# Designing a nanobody against a Pseudomonas DUF1493 family protein

How can a few loops cover exposed hydrocarbon while also satisfying the charges beside it? That is the problem posed by this DUF1493 family protein from Pseudomonas, whose largely helical site has leucines, isoleucines and aromatic rings bordered by glutamates and lysines. All structures and binding effects described here are computed, and none has been measured.

Target sequence: MSLKTAINLDLGCDGADAEQLMQELEELFVIDFIDYDAYRYFQPEGYDVFLKRRAKGRGDKIPLTIGMLYQAIKAKRWDTQELESL

Starting nanobody (VHH): QVKLQESGGGLVQPGESLTLSCAVSVRSLSRLTLGWYRQAPGKQREMVASISAGGTTNYLDSVKGRFTVSRDNTKNTVKLQMNSLKPEDTAIYYCNAHVTFYELNDDYWGQGTQVTVSS

Residues are numbered sequentially along each chain, not by an antibody scheme. Each variant is made from the current lead and compared with it, beginning with the starting nanobody.

## L104->R

Q: The binder's L104, in CDR3, rests against the target's Y70, I73 and K74. What does arginine do here?

A: It underperforms badly in silico, with no reliable binding pose. A likely reason is that a positive charge suits neither the nonpolar I73 nor the positive K74.

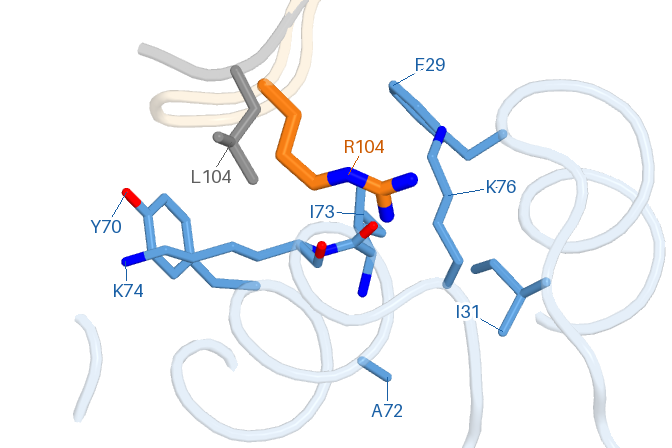
L104->R overlaid on the lead's pose near the target's Y70, I73 and K74, with the old side chain gray, the new one orange and target residues blue. These views use one predicted model apiece and draw its polar contacts as dashes; only those that persist from model to model count as bonds in the text.

## Y102->F

Q: Y102, in the binder's CDR3, hydrogen-bonds to the target's M1 backbone and touches L3, I66 and Y70. What happens without its hydroxyl?

A: The predicted effect is negative, and the nanobody's placement becomes uncertain. The ring remains, so the hydroxyl appears to contribute, perhaps through hydrogen bonding.

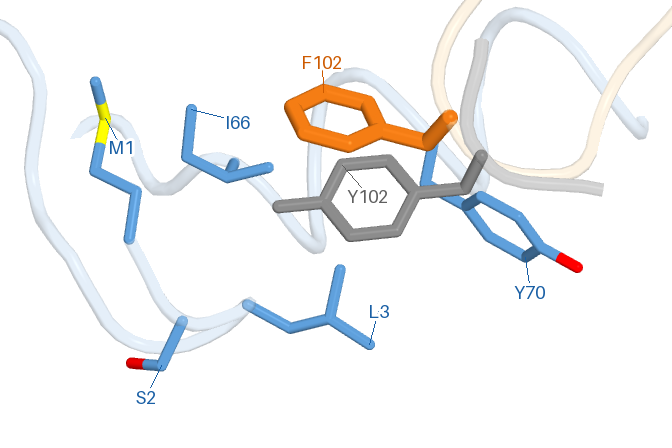
Y102->F overlaid on the lead's pose, with the target's M1, L3, I66 and Y70.

## F101->M

Q: The binder's F101, in CDR3, nestles among the target's F29, I66, L69, Y70 and I73. How does flexible methionine compare?

A: The result is a large predicted loss, with no dependable pose. Methionine is hydrophobic, but probably cannot reproduce the broad, rigid face of a ring.

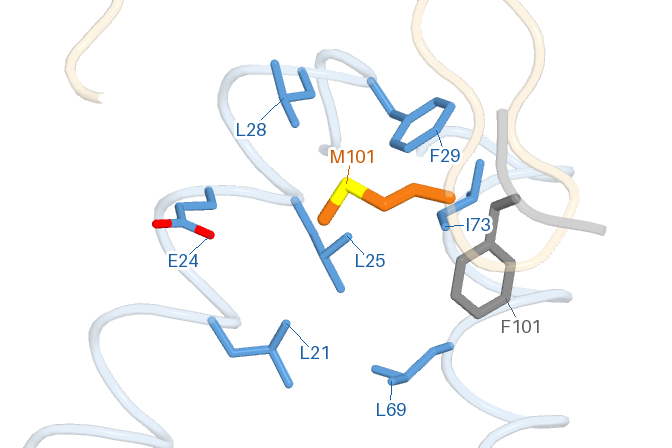
F101->M superimposed on the lead's pose, near the target's F29, L69 and I73.

## Y102->V

Q: The binder's Y102 spans the target's M1, L3, I66 and Y70. What follows if it becomes a small, branched valine?

A: The modelled interface deteriorates sharply and cannot be placed with confidence. The loss exceeds that with phenylalanine, suggesting that the ring matters as well as the hydroxyl.

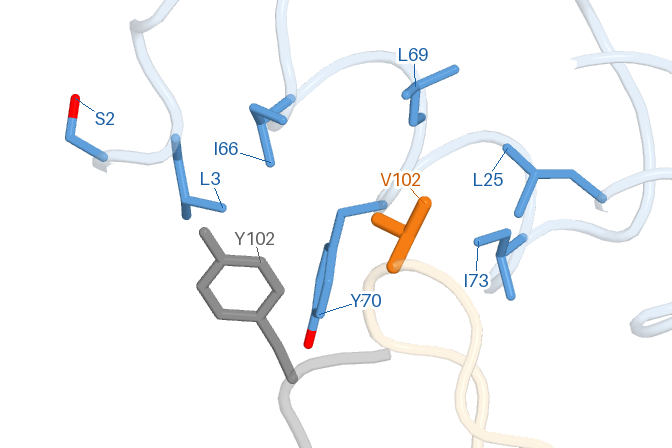
Y102->V overlaid on the lead's pose, beside the target's L3, I66 and Y70.

## Y108->I

Q: In the binder's CDR3, Y108 hydrogen-bonds to the backbone of the target's L28. How does isoleucine fare?

A: It underperforms in silico, and its contacts are uncertain. A short hydrocarbon side chain presumably lacks both the reach and the polar tip to make that bond.

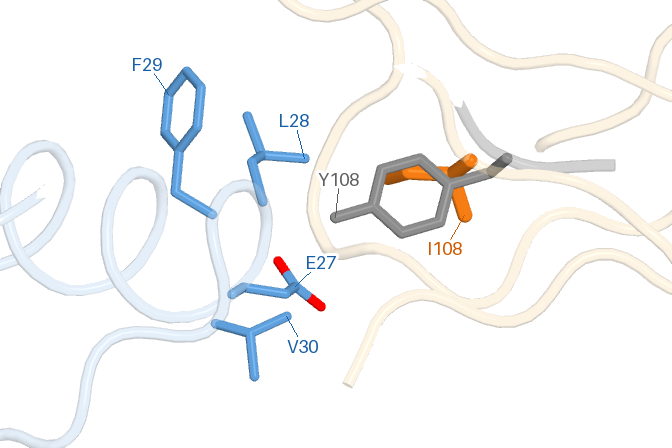
Y108->I beside the target's E27, L28, F29 and V30.

## F101->Y

Q: The binder's F101 ring meets the target's F29, I66, L69, Y70 and I73. What does an added hydroxyl do?

A: The predicted effect is strongly negative, leaving no trustworthy pose. The hydroxyl may crowd this hydrophobic pocket, or be buried without a partner to replace the water it loses.

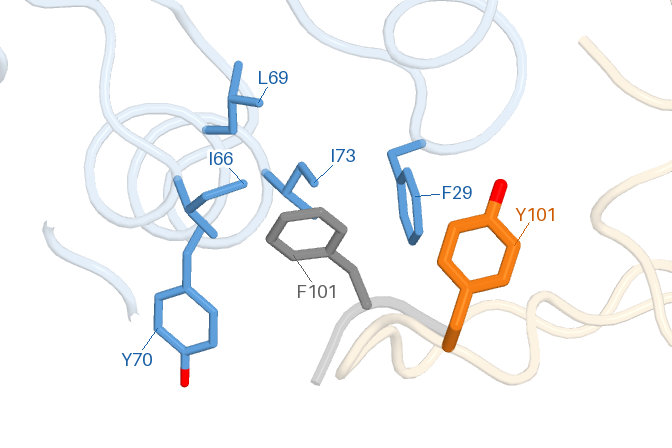
F101->Y overlaid on the lead's pose, among the target's F29, I66, L69, Y70 and I73.

## Y102->I

Q: Isoleucine offers more hydrocarbon than valine. How does it serve in place of the binder's Y102, against the target's M1, L3, I66 and Y70?

A: This too is a large predicted loss, with the binding geometry unresolved. Hydrophobicity alone seems insufficient at a position where both branched side chains do worse than either ring.

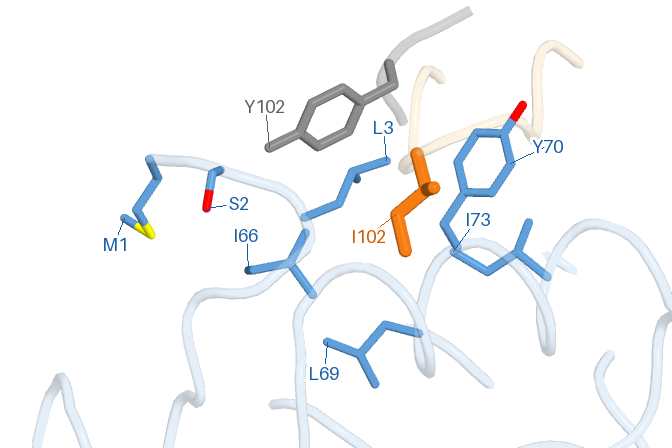
Y102->I superimposed on the lead's pose, with the target's M1, L3, I66 and Y70.

## R27->E

Q: The binder's R27, in CDR1, lies against the target's E27 and makes a backbone hydrogen bond with it. What does reversing the binder residue's charge do?

A: The variant underperforms severely in silico and has no convincing pose. Repulsion from the target's E24 and E27 may contribute, as may the loss of arginine's own contact.

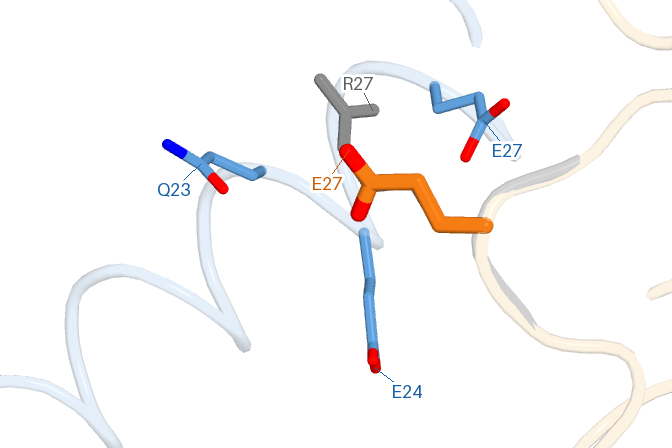
The binder's R27->E overlaid on the lead's pose, facing the target's Q23, E24 and E27.

## E103->L

Q: E103, in the binder's CDR3, touches the target's Y70 and hydrogen-bonds to it. How does nonpolar leucine compare?

A: The modelled interface deteriorates greatly, and no pose is well supported. Leucine could lie against a ring, but its side chain cannot accept a hydrogen bond, which is probably the cost.

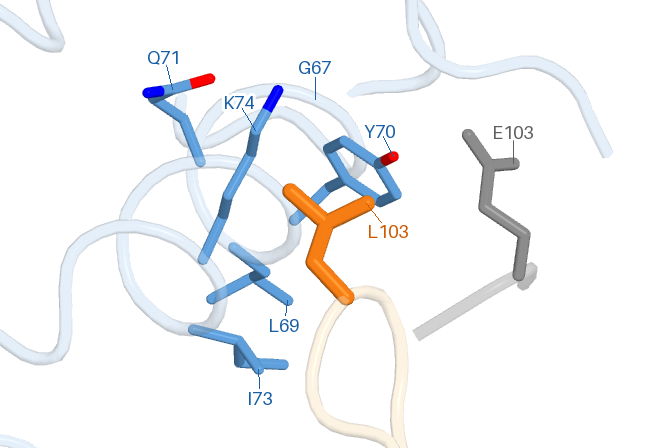
E103->L overlaid on the lead's pose, near the target's Y70, I73 and K74.

## V99->I

Q: The binder's V99, in CDR3, sits against the target's L28 and F29. What is the effect of one more carbon?

A: The edit brings a predicted loss and leaves the pose in doubt. Since the chemistry hardly changes, the extra bulk may be too much for a close fit.

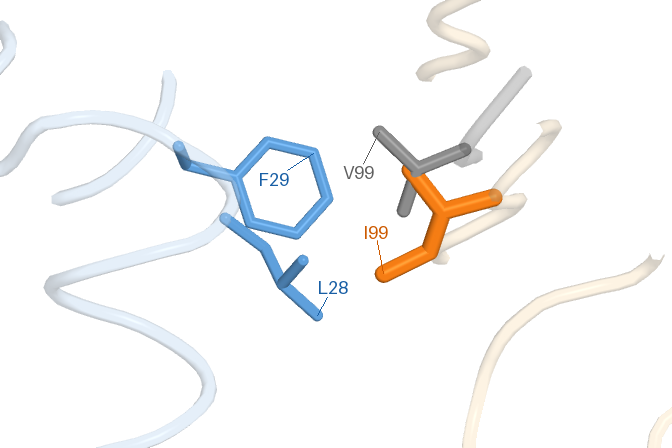
V99->I next to the target's L28 and F29.

## F101->L

Q: Leucine is hydrophobic and branched. How does it do in place of the binder's F101, among the target's F29, I66, L69, Y70 and I73?

A: It underperforms by a wide margin in silico, with no reliable placement. Taken with methionine and tyrosine, this suggests a pocket that favors a flat, wholly nonpolar ring.

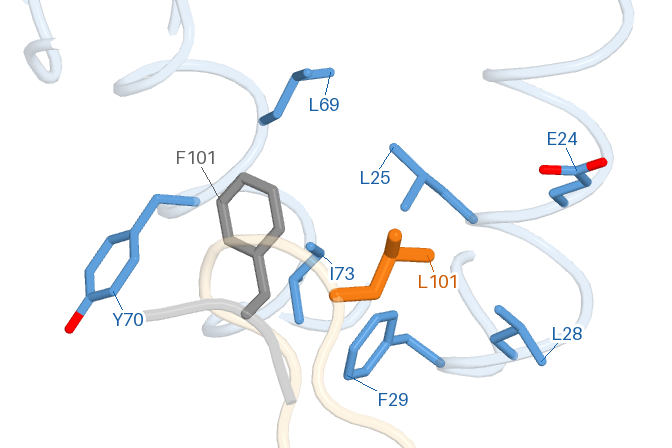
F101->L superimposed on the lead's pose, near the target's F29, L69, Y70 and I73.

## E103->D

Q: The binder's E103 leans on the target's Y70 and shares a hydrogen bond with it. What happens when the acid is one carbon shorter?

A: The predicted effect is strongly positive, and this variant becomes the current lead. D103 keeps the same contact and hydrogen bond, so the contacts alone do not explain the gain. Aspartate may hold the carboxylate in place with less flexibility, or better support the loop's shape.

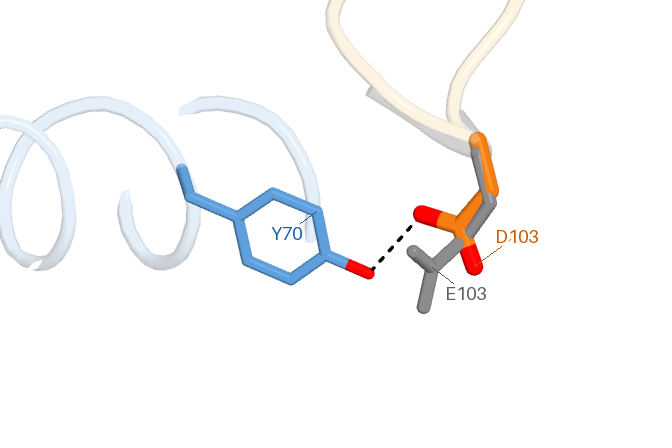
E103->D beside the target's Y70.

## R31->K

Q: R31, in the binder's CDR1, forms a salt bridge with the target's E24 and touches L28. How does lysine compare?

A: The modelled interface is essentially unchanged, and the current lead keeps R31. K31 makes both interactions, suggesting that either long, positive side chain can do the job.

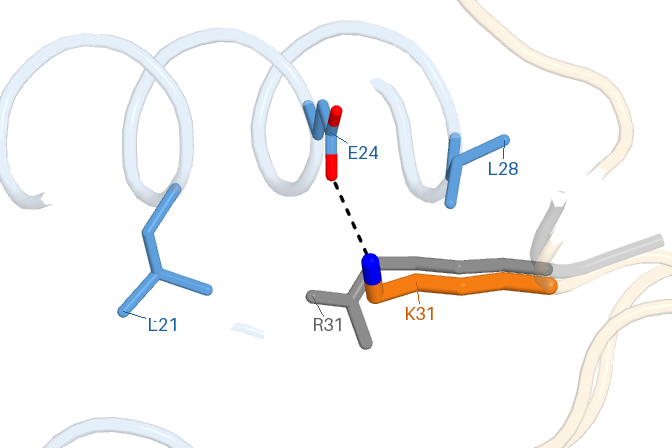
R31->K with the target's L21, E24 and L28.

## N105->R

Q: The binder's N105, in CDR3, has no lasting contact with the target. What does arginine do there?

A: It outperforms in silico, and N105->R joins E103->D in the current lead. R105 makes no persistent target contact either, so the contacts offer no explanation. An effect on loop shape or overall charge is possible.

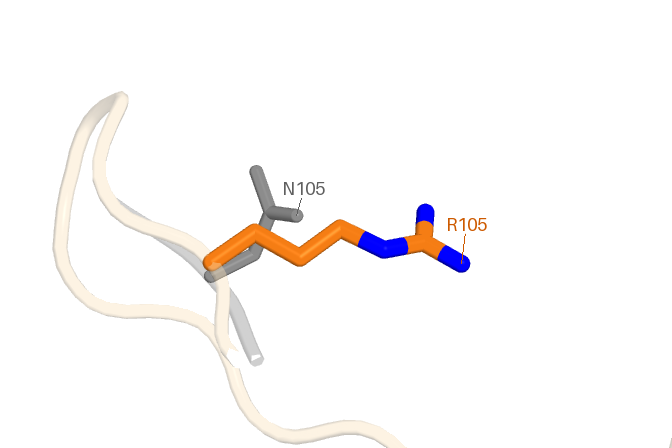
N105->R, with no target residue close enough to be drawn.

## D106->N

Q: In the current lead's CDR3, D106 touches the target's F29 and forms a salt bridge with K76. What happens when the acid becomes a neutral amide?

A: The modelled interface improves, and the edit is carried forward. N106 gives up the salt bridge, stays against F29 and hydrogen-bonds to the target's L28 backbone. The binder's Y108 also gains a hydrogen bond to the target's E27 backbone. Unlike a carboxylate, an amide can donate to a backbone carbonyl, and the new bonds plausibly outweigh the lost charge pair.

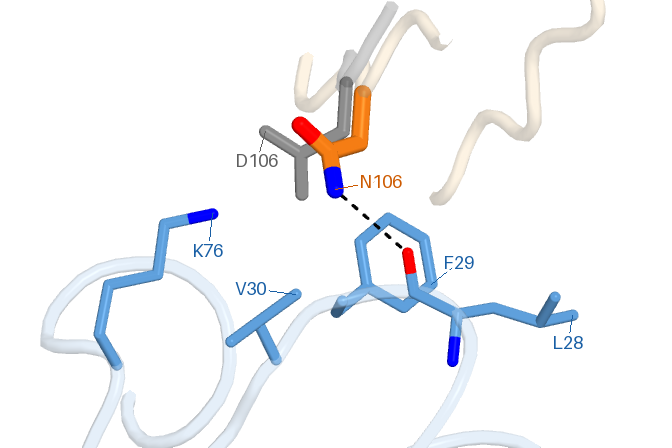
D106->N among the target's L28, F29, V30 and K76.

## R27->T

Q: In the current lead, the binder's R27 has a salt bridge with the target's E27 as well as their close contact and backbone hydrogen bond. How does small, polar threonine fare?

A: A large predicted loss follows, with no dependable pose. Threonine introduces no repulsion, so losing arginine's charge and reach seems to be costly in itself.

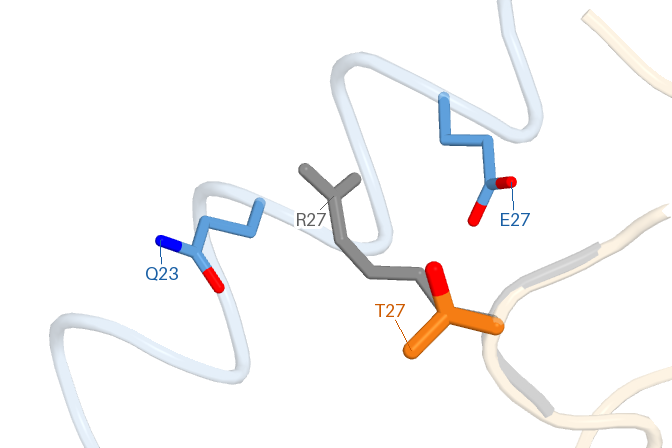
The binder's R27->T overlaid on the lead's pose, near the target's Q23 and E27.

## R27->I

Q: The binder's R27 meets the target's E27 through close contact, a backbone hydrogen bond and a salt bridge. What does hydrophobic isoleucine do in its place?

A: The predicted effect is strongly negative, and the placement is uncertain. Acidic, polar and nonpolar replacements all do poorly, which points to a preference for a long, positive side chain.

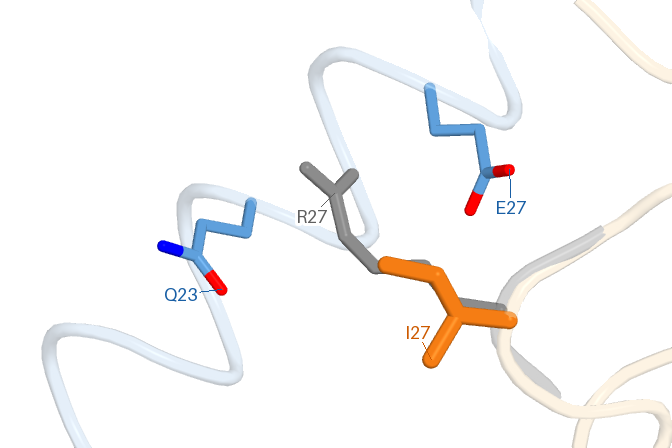
The binder's R27->I superimposed on the lead's pose, near the target's Q23 and E27.

## The resulting design: E103->D/N105->R/D106->N

The best design overall carries E103->D/N105->R/D106->N, all in CDR3. It far outperforms the starting nanobody in silico, and its interface is predicted with confidence.

Final sequence: QVKLQESGGGLVQPGESLTLSCAVSVRSLSRLTLGWYRQAPGKQREMVASISAGGTTNYLDSVKGRFTVSRDNTKNTVKLQMNSLKPEDTAIYYCNAHVTFYDLRNDYWGQGTQVTVSS

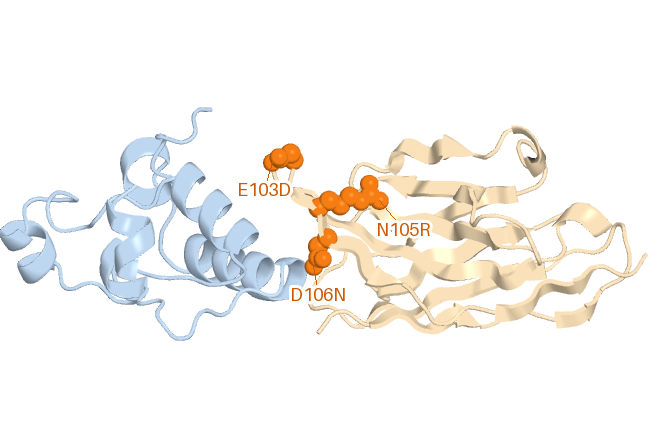
The final complex, with the target pale blue, the binder pale orange and the side chains that differ from the start shown as orange spheres.

## What this target wants from a binder

The predictions favor a closely fitted hydrophobic center in CDR3. That means F101 among the target's F29, I66, L69, Y70 and I73, a compact V99 against L28 and F29, and L104 against Y70, I73 and K74. Tyrosine is preferred at binder position 102. In the final model it touches only the target's I66 and Y70, so its earlier bond to M1 may not be the reason.

Around that center, the models favor well-placed polar groups: the binder's short acid D103 for the target's Y70, the amide N106 for the L28 backbone, and Y108 for the E27 and L28 backbone. Arginine is favored over asparagine at binder position 105, for reasons that remain unclear.

In CDR1, positive charge is predicted to suit the target's acidic edge, with the binder's R27 facing the target's E27, and arginine or lysine at position 31 facing E24. The binder's V26 and L32 touch the target's E27 and L28 respectively, but were not varied.

The predictions argue against replacing the rings at binder positions 101, 102 and 108 with aliphatic side chains, adding a hydroxyl at 101 or removing it at 102. They also disfavor more bulk at 99, leucine at 103, arginine at 104 and the loss of arginine at 27.